# Editing a nanobody against a Flavobacteriales plasmid stabilization protein

Target, a plasmid stabilization protein from Flavobacteriales (possibly one domain of it): MKIVWEDRALSDLKNAISFIKLQSPKNAEMVLEKLIKLSESLSNMPYKFPKEPVYNRENIRFVTKWSFKIIYQVENEMIIILRIFSIHQNPDKILE

Starting nanobody, numbered sequentially along its chain: QVQLQESGGGLVQAGGSLRLSCAASGSTFTDYVFGWYRQAPGKEREFVAAIFGDGDAIYRDSVKGRFTISRDNAKNTVYLQMNSLKPEDTAVYYCAAVLNSLSSNDIYWGQGTQVTVSS

Structure prediction before any mutation:
């Protein structure tokens, strides 16, 4: 399956990474790598993660890692990354 | 490479207000995410607030409702409005900037401005 990022999701990722950079460029690099790898893994059994309750559609799912929530859509032969939400709180706790 | 200069610090009584300014130069202001950090004597530097290019802001819990970060793209300036100041807000306040890009890890810091809150 192909992974496609909507503009809003790419903006979400840039903002999250920029926020972490302000505290630790090393952590930002590691977080970016891990979030990209997680997103790429979604093509393997894409329905194994829960349905996203606000969208409430069978083909819109979410996965969490640390304080991040990735919302994605399964459409044809594509995984479309819709949003990346984070807990916008103390930067020291973003990786908990 | 953006250059940052803070101003607006000083001495204020508890319950008072101050507005800090961070003037940015030497680069395209709108490409950056800005933050305010503070450091009290003998303590680690701590996050206070950040503002993204779209105007969204994030705050440390202890300053939510009292502090407001804003940016003026026409003046290339970031502000921190500090209301209901407490003695524990006493610190050197630093402006910081990072390029809003996945390919850059550079952080730029101002030299700091002292805020002292007396009871």
């Amino acid at each position: 399956m192909k992974i496609v990022w909507e503009d809003r999701a790419l903006s979400d990722l840039k903002n999250a990474i920029s926020f972490i950079k302000l505290q630790s460029p090393k952590n930002a690099e590691m977080v970016l790598e891990k979030l990209i790898k997680l997103s790429e893994s979604l093509s393997n059994m894409p329905y194994k993660f829960p349905k996203e309750p606000v969208y409430n559609r069978e083909n819109i799912r979410f996965v969490t890692k640390w304080s991040f929530k990735i919302i994605y859509q399964v459409e044809n032969e594509m995984i479309i990354i819709l949003r990346i939400f984070s807990i916008h709180q103390n930067p020291d706790k973003i990786l908990e | 490479q953006v250059q940052l200069q803070e101003s607006g610090g000083g001495l204020v009584q508890a319950g008072g207000s101050l507005r800090l300014s961070c003037a940015a130069s030497g680069s395209t202001f709108t490409d950056y995410v800005f933050g305010w950090y503070r450091q009290a004597p003998g303590k680690e530097r701590e996050f206070v607030a950040a503002i993204f290019g779209d105007g969204d802001a994030i705050y440390r819990d202890s300053v939510k409702g009292r502090f407001t970060i804003s940016r003026d793209n026409a003046k290339n300036t970031v502000y921190l409005q500090m209301n209901s100041l407490k003695p524990e807000d006493t610190a050197v306040y630093y402006c910081a900037a990072v390029l809003n890009s996945l390919s850059s890890n550079d952080i730029y810091w101002g030299q700091g401005t002292q805020v002292t809150v007396s009871s």

All structures and effects on binding described here are computed predictions, not laboratory measurements.

## Design 1

Problem: What follows from p.Ser101Asn in the binder's CDR3?

Solution: The design is more likely to bind, by the model, and becomes the incumbent, the basis for further edits. Asn101 keeps serine's backbone hydrogen bond to target Lys21 and adds one from its side chain. The longer amide probably reaches the lysine more easily.

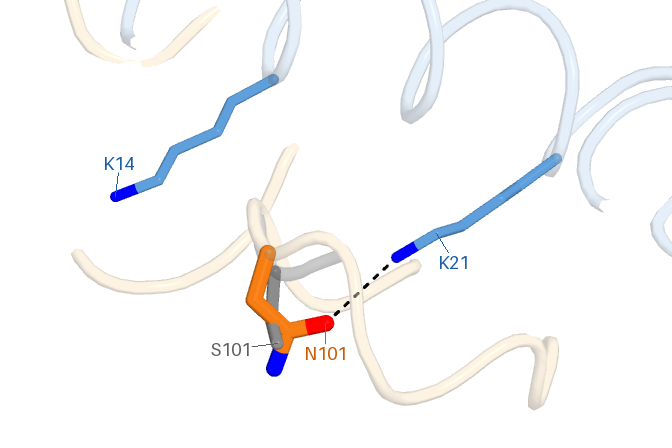
The p.Ser101Asn edit near target Lys14 and Lys21, with the old side chain gray, the new one orange and target residues blue. Only one of the repeated predictions is pictured each time, with dashes for its possible hydrogen bonds; a bond that most other predictions lack is treated as absent in the text.

## Design 2

Problem: How does p.Leu99Asp, which puts an acid in CDR3, fare?

Solution: Predicted binding becomes far less likely, so the incumbent stays. The backbone at 99 still bonds to target Lys21, but binder Asn101 loses its side-chain bond to that lysine, and binder Leu102 leaves target Leu13. Replacing a bulky, uncharged residue with a small, charged one may unsettle the loop.

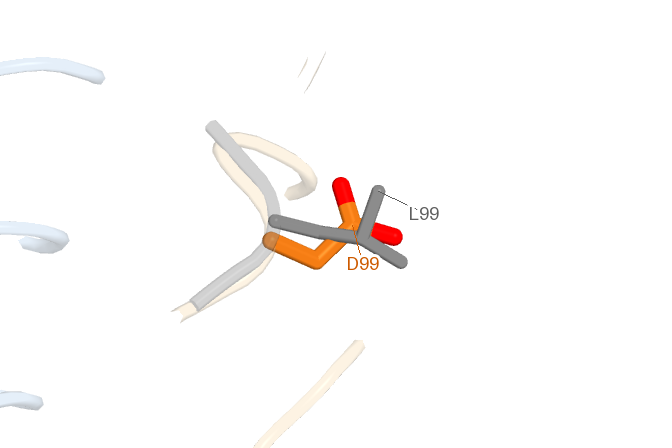
The p.Leu99Asp edit, with no target residue close enough to draw.

## Design 3

Problem: What does p.Val98Met do in CDR3?

Solution: The model makes this design far less likely to bind, and valine is retained. Val98 nestles against target Ser18, Lys21 and Leu22. With methionine the binder cannot be placed reliably, so crowding by the longer side chain is only a guess.

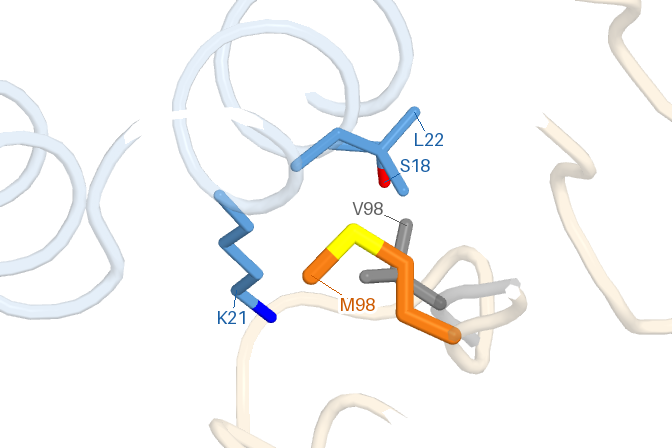
The p.Val98Met edit beside target Ser18, Lys21 and Leu22.

## Design 4

Problem: What happens when p.Ala50Lys in CDR2 accompanies p.Ile107Leu in CDR3?

Solution: Binding is far less likely, by the model, and neither edit is kept. In the incumbent, Ala50 rests on target Phe19, and Ile107 on target Lys21, Leu22 and Pro25. A long, charged lysine may suit that phenyl ring poorly, but the new pose is too uncertain to read, and neither edit is isolated.

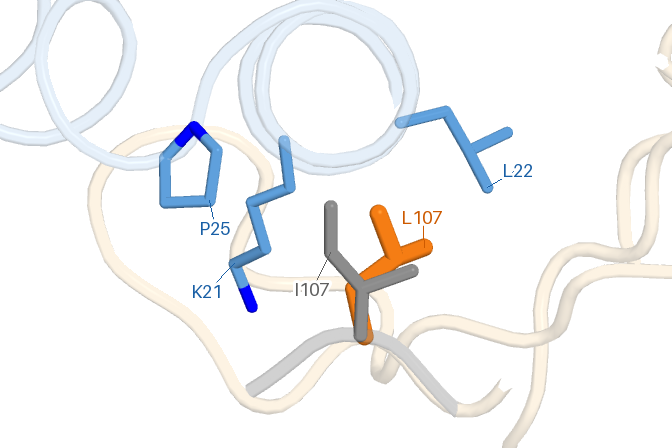
The p.Ile107Leu edit, overlaid on the earlier pose, near target Lys21, Leu22 and Pro25.

## Design 5

Problem: How does an aromatic ring in CDR3, from p.Asn105Tyr, change the prediction?

Solution: The model finds the design more likely to bind, making it the incumbent. Asn105 lay against target Pro25 alone, whereas Tyr105 spans target Lys21, Pro25, Ala28 and Glu29. Its broad ring plausibly covers small nonpolar residues and the carbon stems of charged ones together.

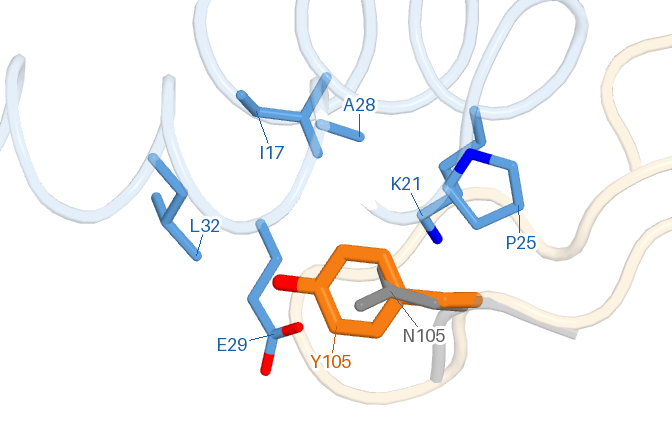
The p.Asn105Tyr edit among target Lys21, Pro25, Ala28 and Glu29.

## Design 6

Problem: What comes of combining p.Tyr105Gly and p.Ile107Leu in CDR3?

Solution: This design is less likely to bind, by the model, and is set aside. Gly105 only grazes target Pro25, while Leu107 keeps just target Leu22. The backbone bond to target Lys21 passes from binder Ser104 to Ser103, and Ser104 bonds to target Glu29. Lost packing probably matters, though both edits reduce it.

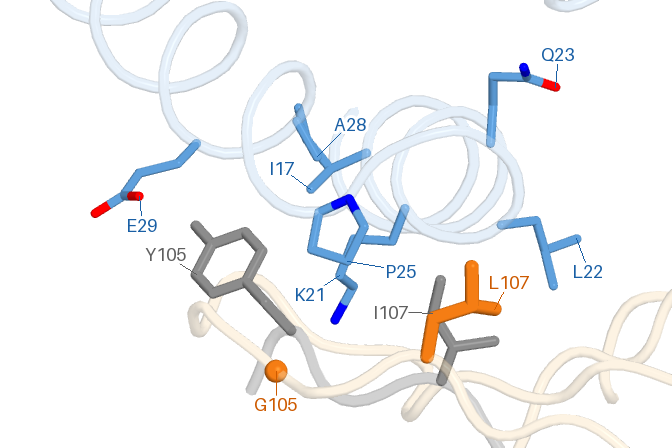
The p.Tyr105Gly and p.Ile107Leu edits near target Lys21, Leu22, Pro25 and Glu29.

## Design 7

Problem: How do p.Phe34Met in CDR1 and p.Ile58Val in CDR2 perform together?

Solution: They leave the nanobody far less likely to bind in the model, so the incumbent stands. Phe34 only brushed target Leu22, and Ile58 met target Phe19 and Gln89; neither replacement holds a consistent contact. The pose shifts, separating binder Val33 from target Ser18 and binder Phe52 from target Phe19. Phe34 may support the binder's shape, but this pair cannot establish that.

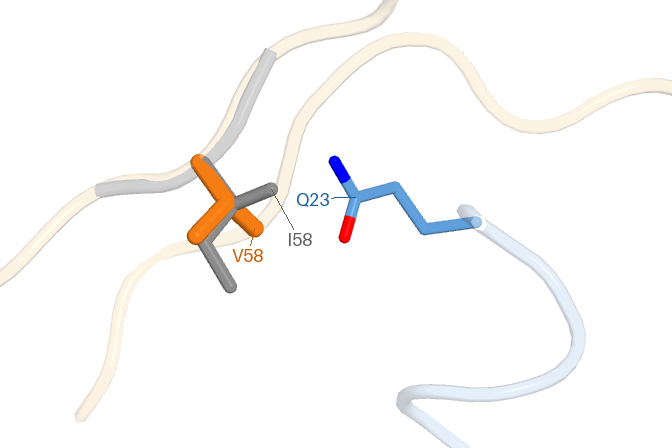
The p.Ile58Val edit near target Gln23, with the old binder overlaid on the new pose.

## Design 8

Problem: What is the effect of p.Ser104Asp in CDR3?

Solution: By the model, the design is about as likely to bind as the incumbent, which remains. Both residues bond to target Lys21 through the backbone, and the carboxylate gains no contact of its own.

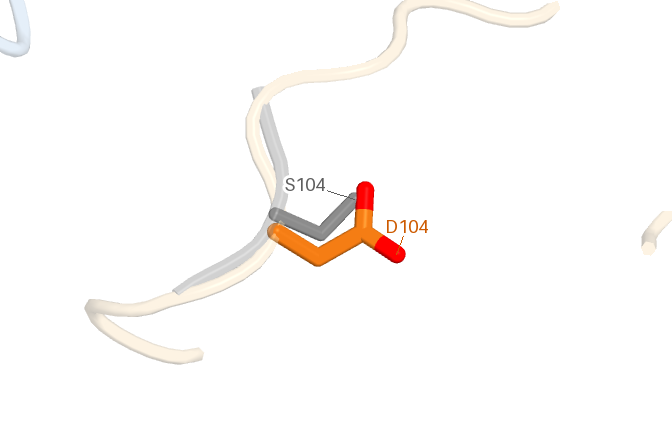
The p.Ser104Asp edit, with no target residue within drawing range.

## Design 9

Problem: What results from exchanging hydrophobic CDR3 residues with p.Leu102Met?

Solution: Modelled binding is less likely, and leucine stays. Both side chains sit against target Leu13, Lys14, Ile17 and Leu32, so the contacts do not explain the difference. Branched leucine may fit more snugly than flexible methionine.

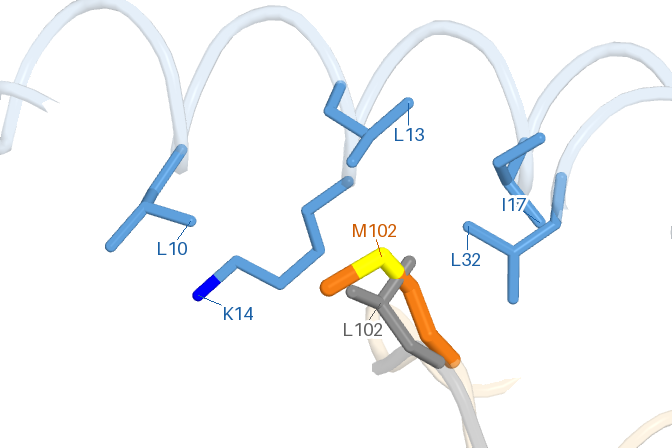
The p.Leu102Met edit among target Leu10, Leu13, Lys14, Ile17 and Leu32.

## Design 10

Problem: How does an aliphatic side chain, from p.Tyr105Leu, compare with the ring in CDR3?

Solution: The design is far less likely to bind, according to the model, so tyrosine is retained. Leu105 touches target Glu29 but gives up target Lys21, Pro25 and Ala28. Hydrophobicity alone appears insufficient without the ring's reach and flat face.

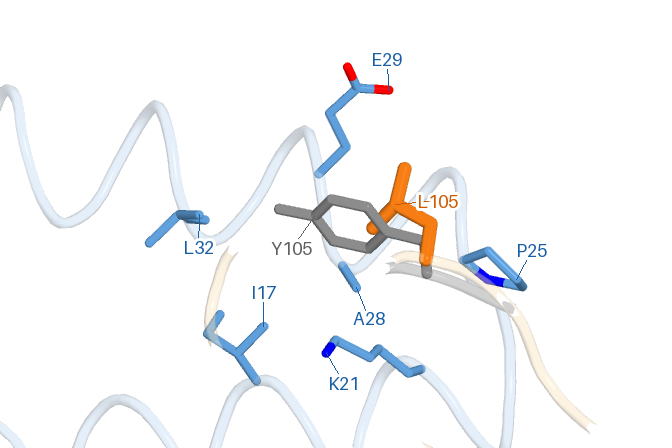
The p.Tyr105Leu edit near target Lys21, Pro25, Ala28 and Glu29.

## Design 11

Problem: What happens when p.Ser104Asp is paired with p.Ile107Val in CDR3?

Solution: The model rates this design more likely to bind, and both edits enter the incumbent. Asp104 preserves the backbone bond to target Lys21. Val107 keeps target Pro25 but drops isoleucine's contacts with target Lys21 and Leu22. Since p.Ser104Asp alone changed little, the gain seems to need valine, alone or with the aspartate. The contacts do not show why.

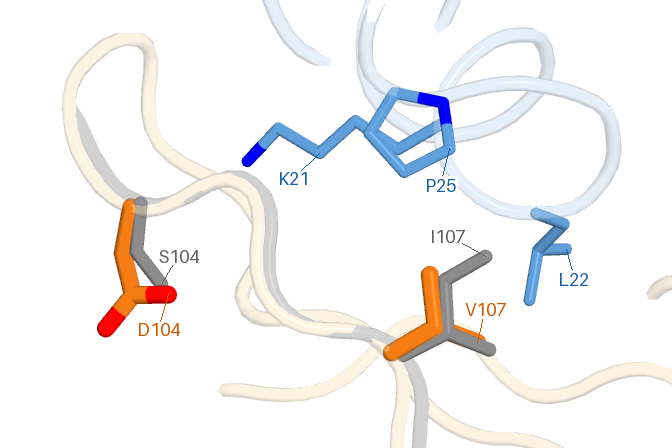
The p.Ile107Val and p.Ser104Asp edits with target Lys21, Leu22 and Pro25.

## Design 12

Problem: Where does p.Leu99Tyr in CDR3 leave the design?

Solution: Its predicted likelihood of binding is essentially unchanged, and the incumbent keeps leucine. Either residue makes backbone hydrogen bonds to target Ser18 and Lys21. Taken with the aspartate result, this suggests that position 99 accepts different bulky, uncharged side chains.

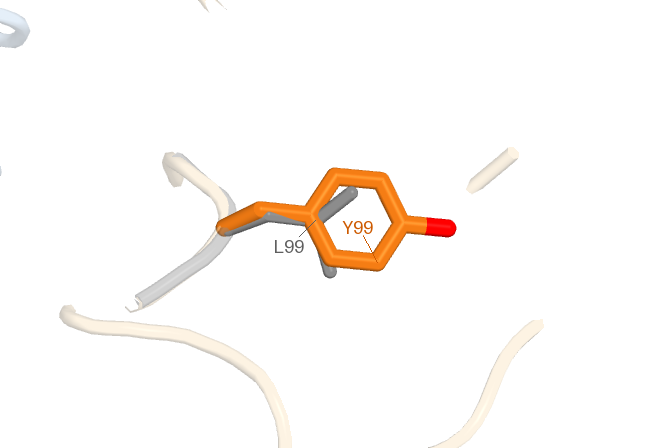
The p.Leu99Tyr edit, with no target residue near enough to appear.

## Design 13

Problem: What do p.Ile58Val in CDR2 and p.Tyr105Asn in CDR3 do jointly?

Solution: They make the design less likely to bind, by the model, and are discarded. Val58 still meets target Phe19 and Gln89. Tyr105 covered target Ile17, Lys21, Pro25, Ala28 and Glu29, whereas Asn105 merely skims Lys21, Pro25 and Glu29. The contacts point toward the missing ring, though the pair alone cannot prove it.

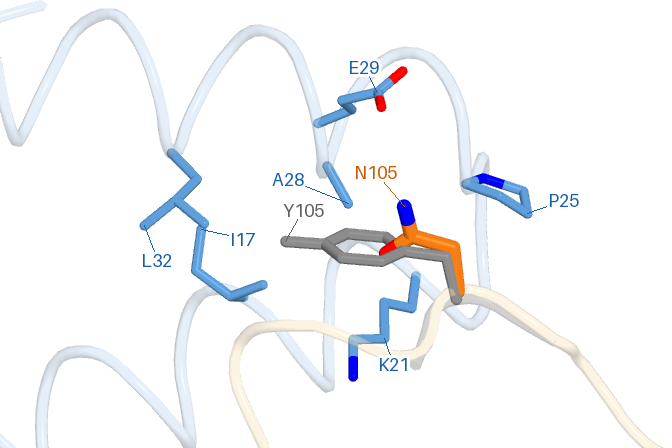
The p.Tyr105Asn edit near target Ile17, Lys21, Pro25, Ala28 and Glu29.

## Design 14

Problem: What does p.Ile58Val do by itself?

Solution: The model finds binding about equally likely, so the incumbent is unchanged. Valine keeps isoleucine's contacts with target Phe19 and Gln89, and binder framework residue Tyr37 gains a hydrogen bond to the backbone of target Gln23. This implicates p.Tyr105Asn in design 13 and, less directly, p.Phe34Met in design 7.

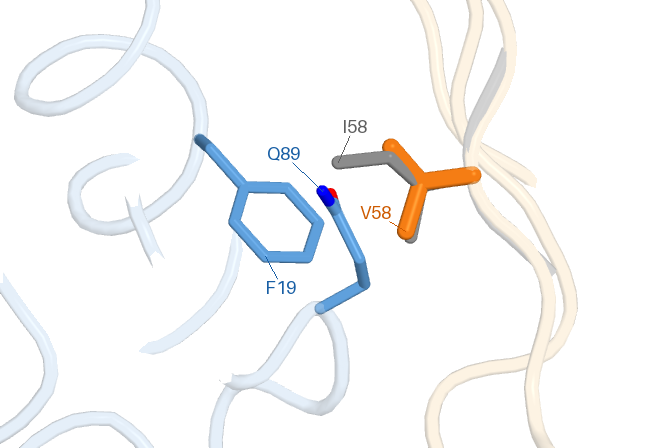
The p.Ile58Val edit beside target Phe19 and Gln89.

## Design 15

Problem: How does a small polar residue in CDR2, from p.Ile58Ser, fare?

Solution: The design is roughly as likely to bind, by the model, and isoleucine stays. Ser58 touches target Phe19 but loses target Gln89, suggesting that the latter contact contributes little.

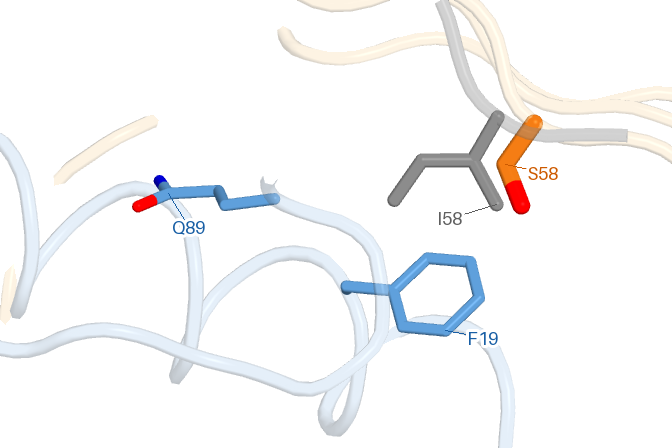
The p.Ile58Ser edit beside target Phe19 and Gln89.

## Design 16

Problem: What follows from adding another ring to CDR3 with p.Asn101Tyr?

Solution: Binding becomes less likely in the model, so asparagine remains. Tyr101 keeps the backbone bond to target Lys21 but loses the side-chain bond, and binder Tyr105 slips off target Ile17. Serine also lacked that bond, which supports a specific role for the amide.

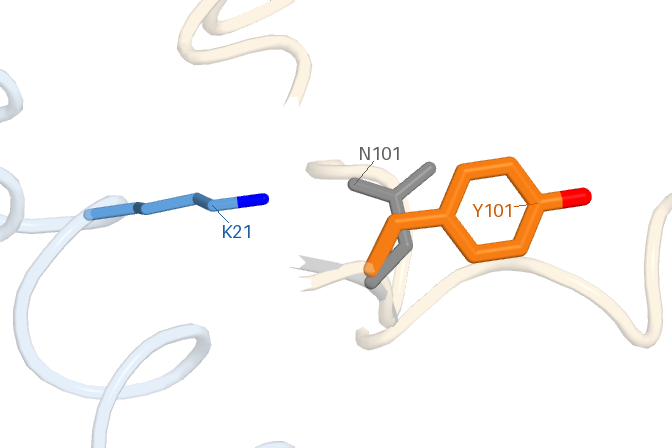
The p.Asn101Tyr edit next to target Lys21.

## Design 17

Problem: What does a polar amide in CDR3, from p.Val98Gln, bring?

Solution: The model judges the design far less likely to bind, and the incumbent holds. Gln98 touches target Lys21 and bonds to the backbone there and at Leu22, but loses valine's packing against target Ser18 and Leu22. Binder Arg60 gains a salt bridge with target Asp92. Meanwhile binder Val33 leaves target Ser18, and binder Phe47 and Ala50 leave target Phe19. Like methionine, glutamine may be too long to let the surfaces close.

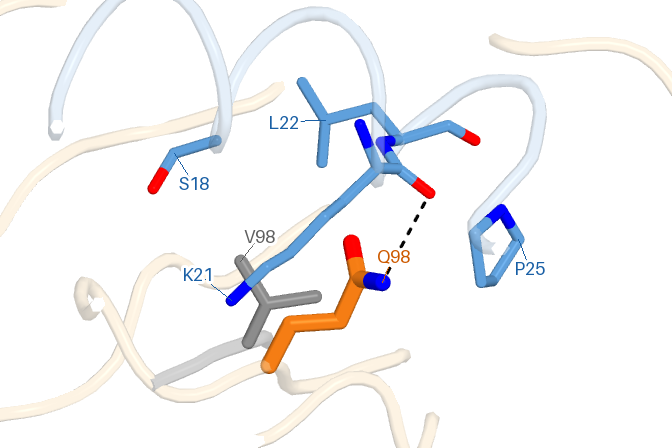
The p.Val98Gln edit among target Ser18, Lys21, Leu22 and Pro25.

## The final design and what the target wants

Design 11 is the best overall, carrying p.Ser101Asn, p.Ser104Asp, p.Asn105Tyr and p.Ile107Val. By the model, it is far more likely to bind than the starting nanobody, and its interface is confidently predicted.

Final sequence: QVQLQESGGGLVQAGGSLRLSCAASGSTFTDYVFGWYRQAPGKEREFVAAIFGDGDAIYRDSVKGRFTISRDNAKNTVYLQMNSLKPEDTAVYYCAAVLNNLSDYDVYWGQGTQVTVSS

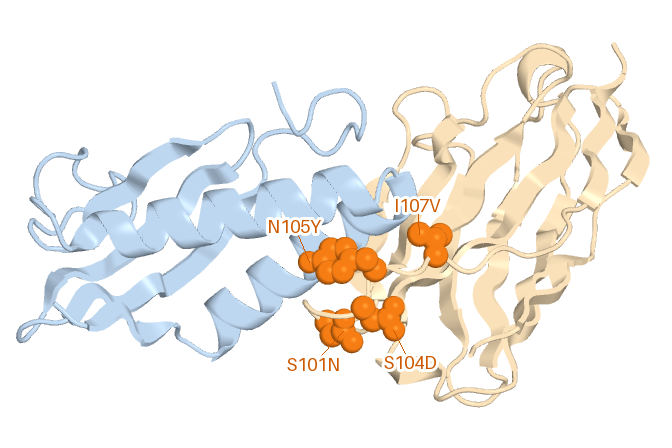
The whole final complex, with the target pale blue, the binder pale orange and side chains that differ from the start as orange spheres.

The predictions favor a CDR3 that surrounds target Lys21, with backbone hydrogen bonds from binder positions 99, 101 and 104 and an asparagine side chain at 101. For packing, they favor compact valine at binder position 98, leucine at 102 and a broad tyrosine at 105, along with Val107 in the company of Asp104. Binder Phe47, Ala50 and Phe52 provide a nonpolar seat for target Phe19, and binder Asn100 bonds to target Asn15 and Ser18, though none was edited alone.

In the binder, the model tolerates valine or serine at 58 and tyrosine at 99. It disfavors longer side chains at 98, aspartate at 99, tyrosine at 101, methionine at 102 and loss of the ring at 105. Met34, Lys50 and Leu107 are suspect only from paired edits. New polar contacts appear to be a poor trade when they cost the packing on target Ser18 and Phe19.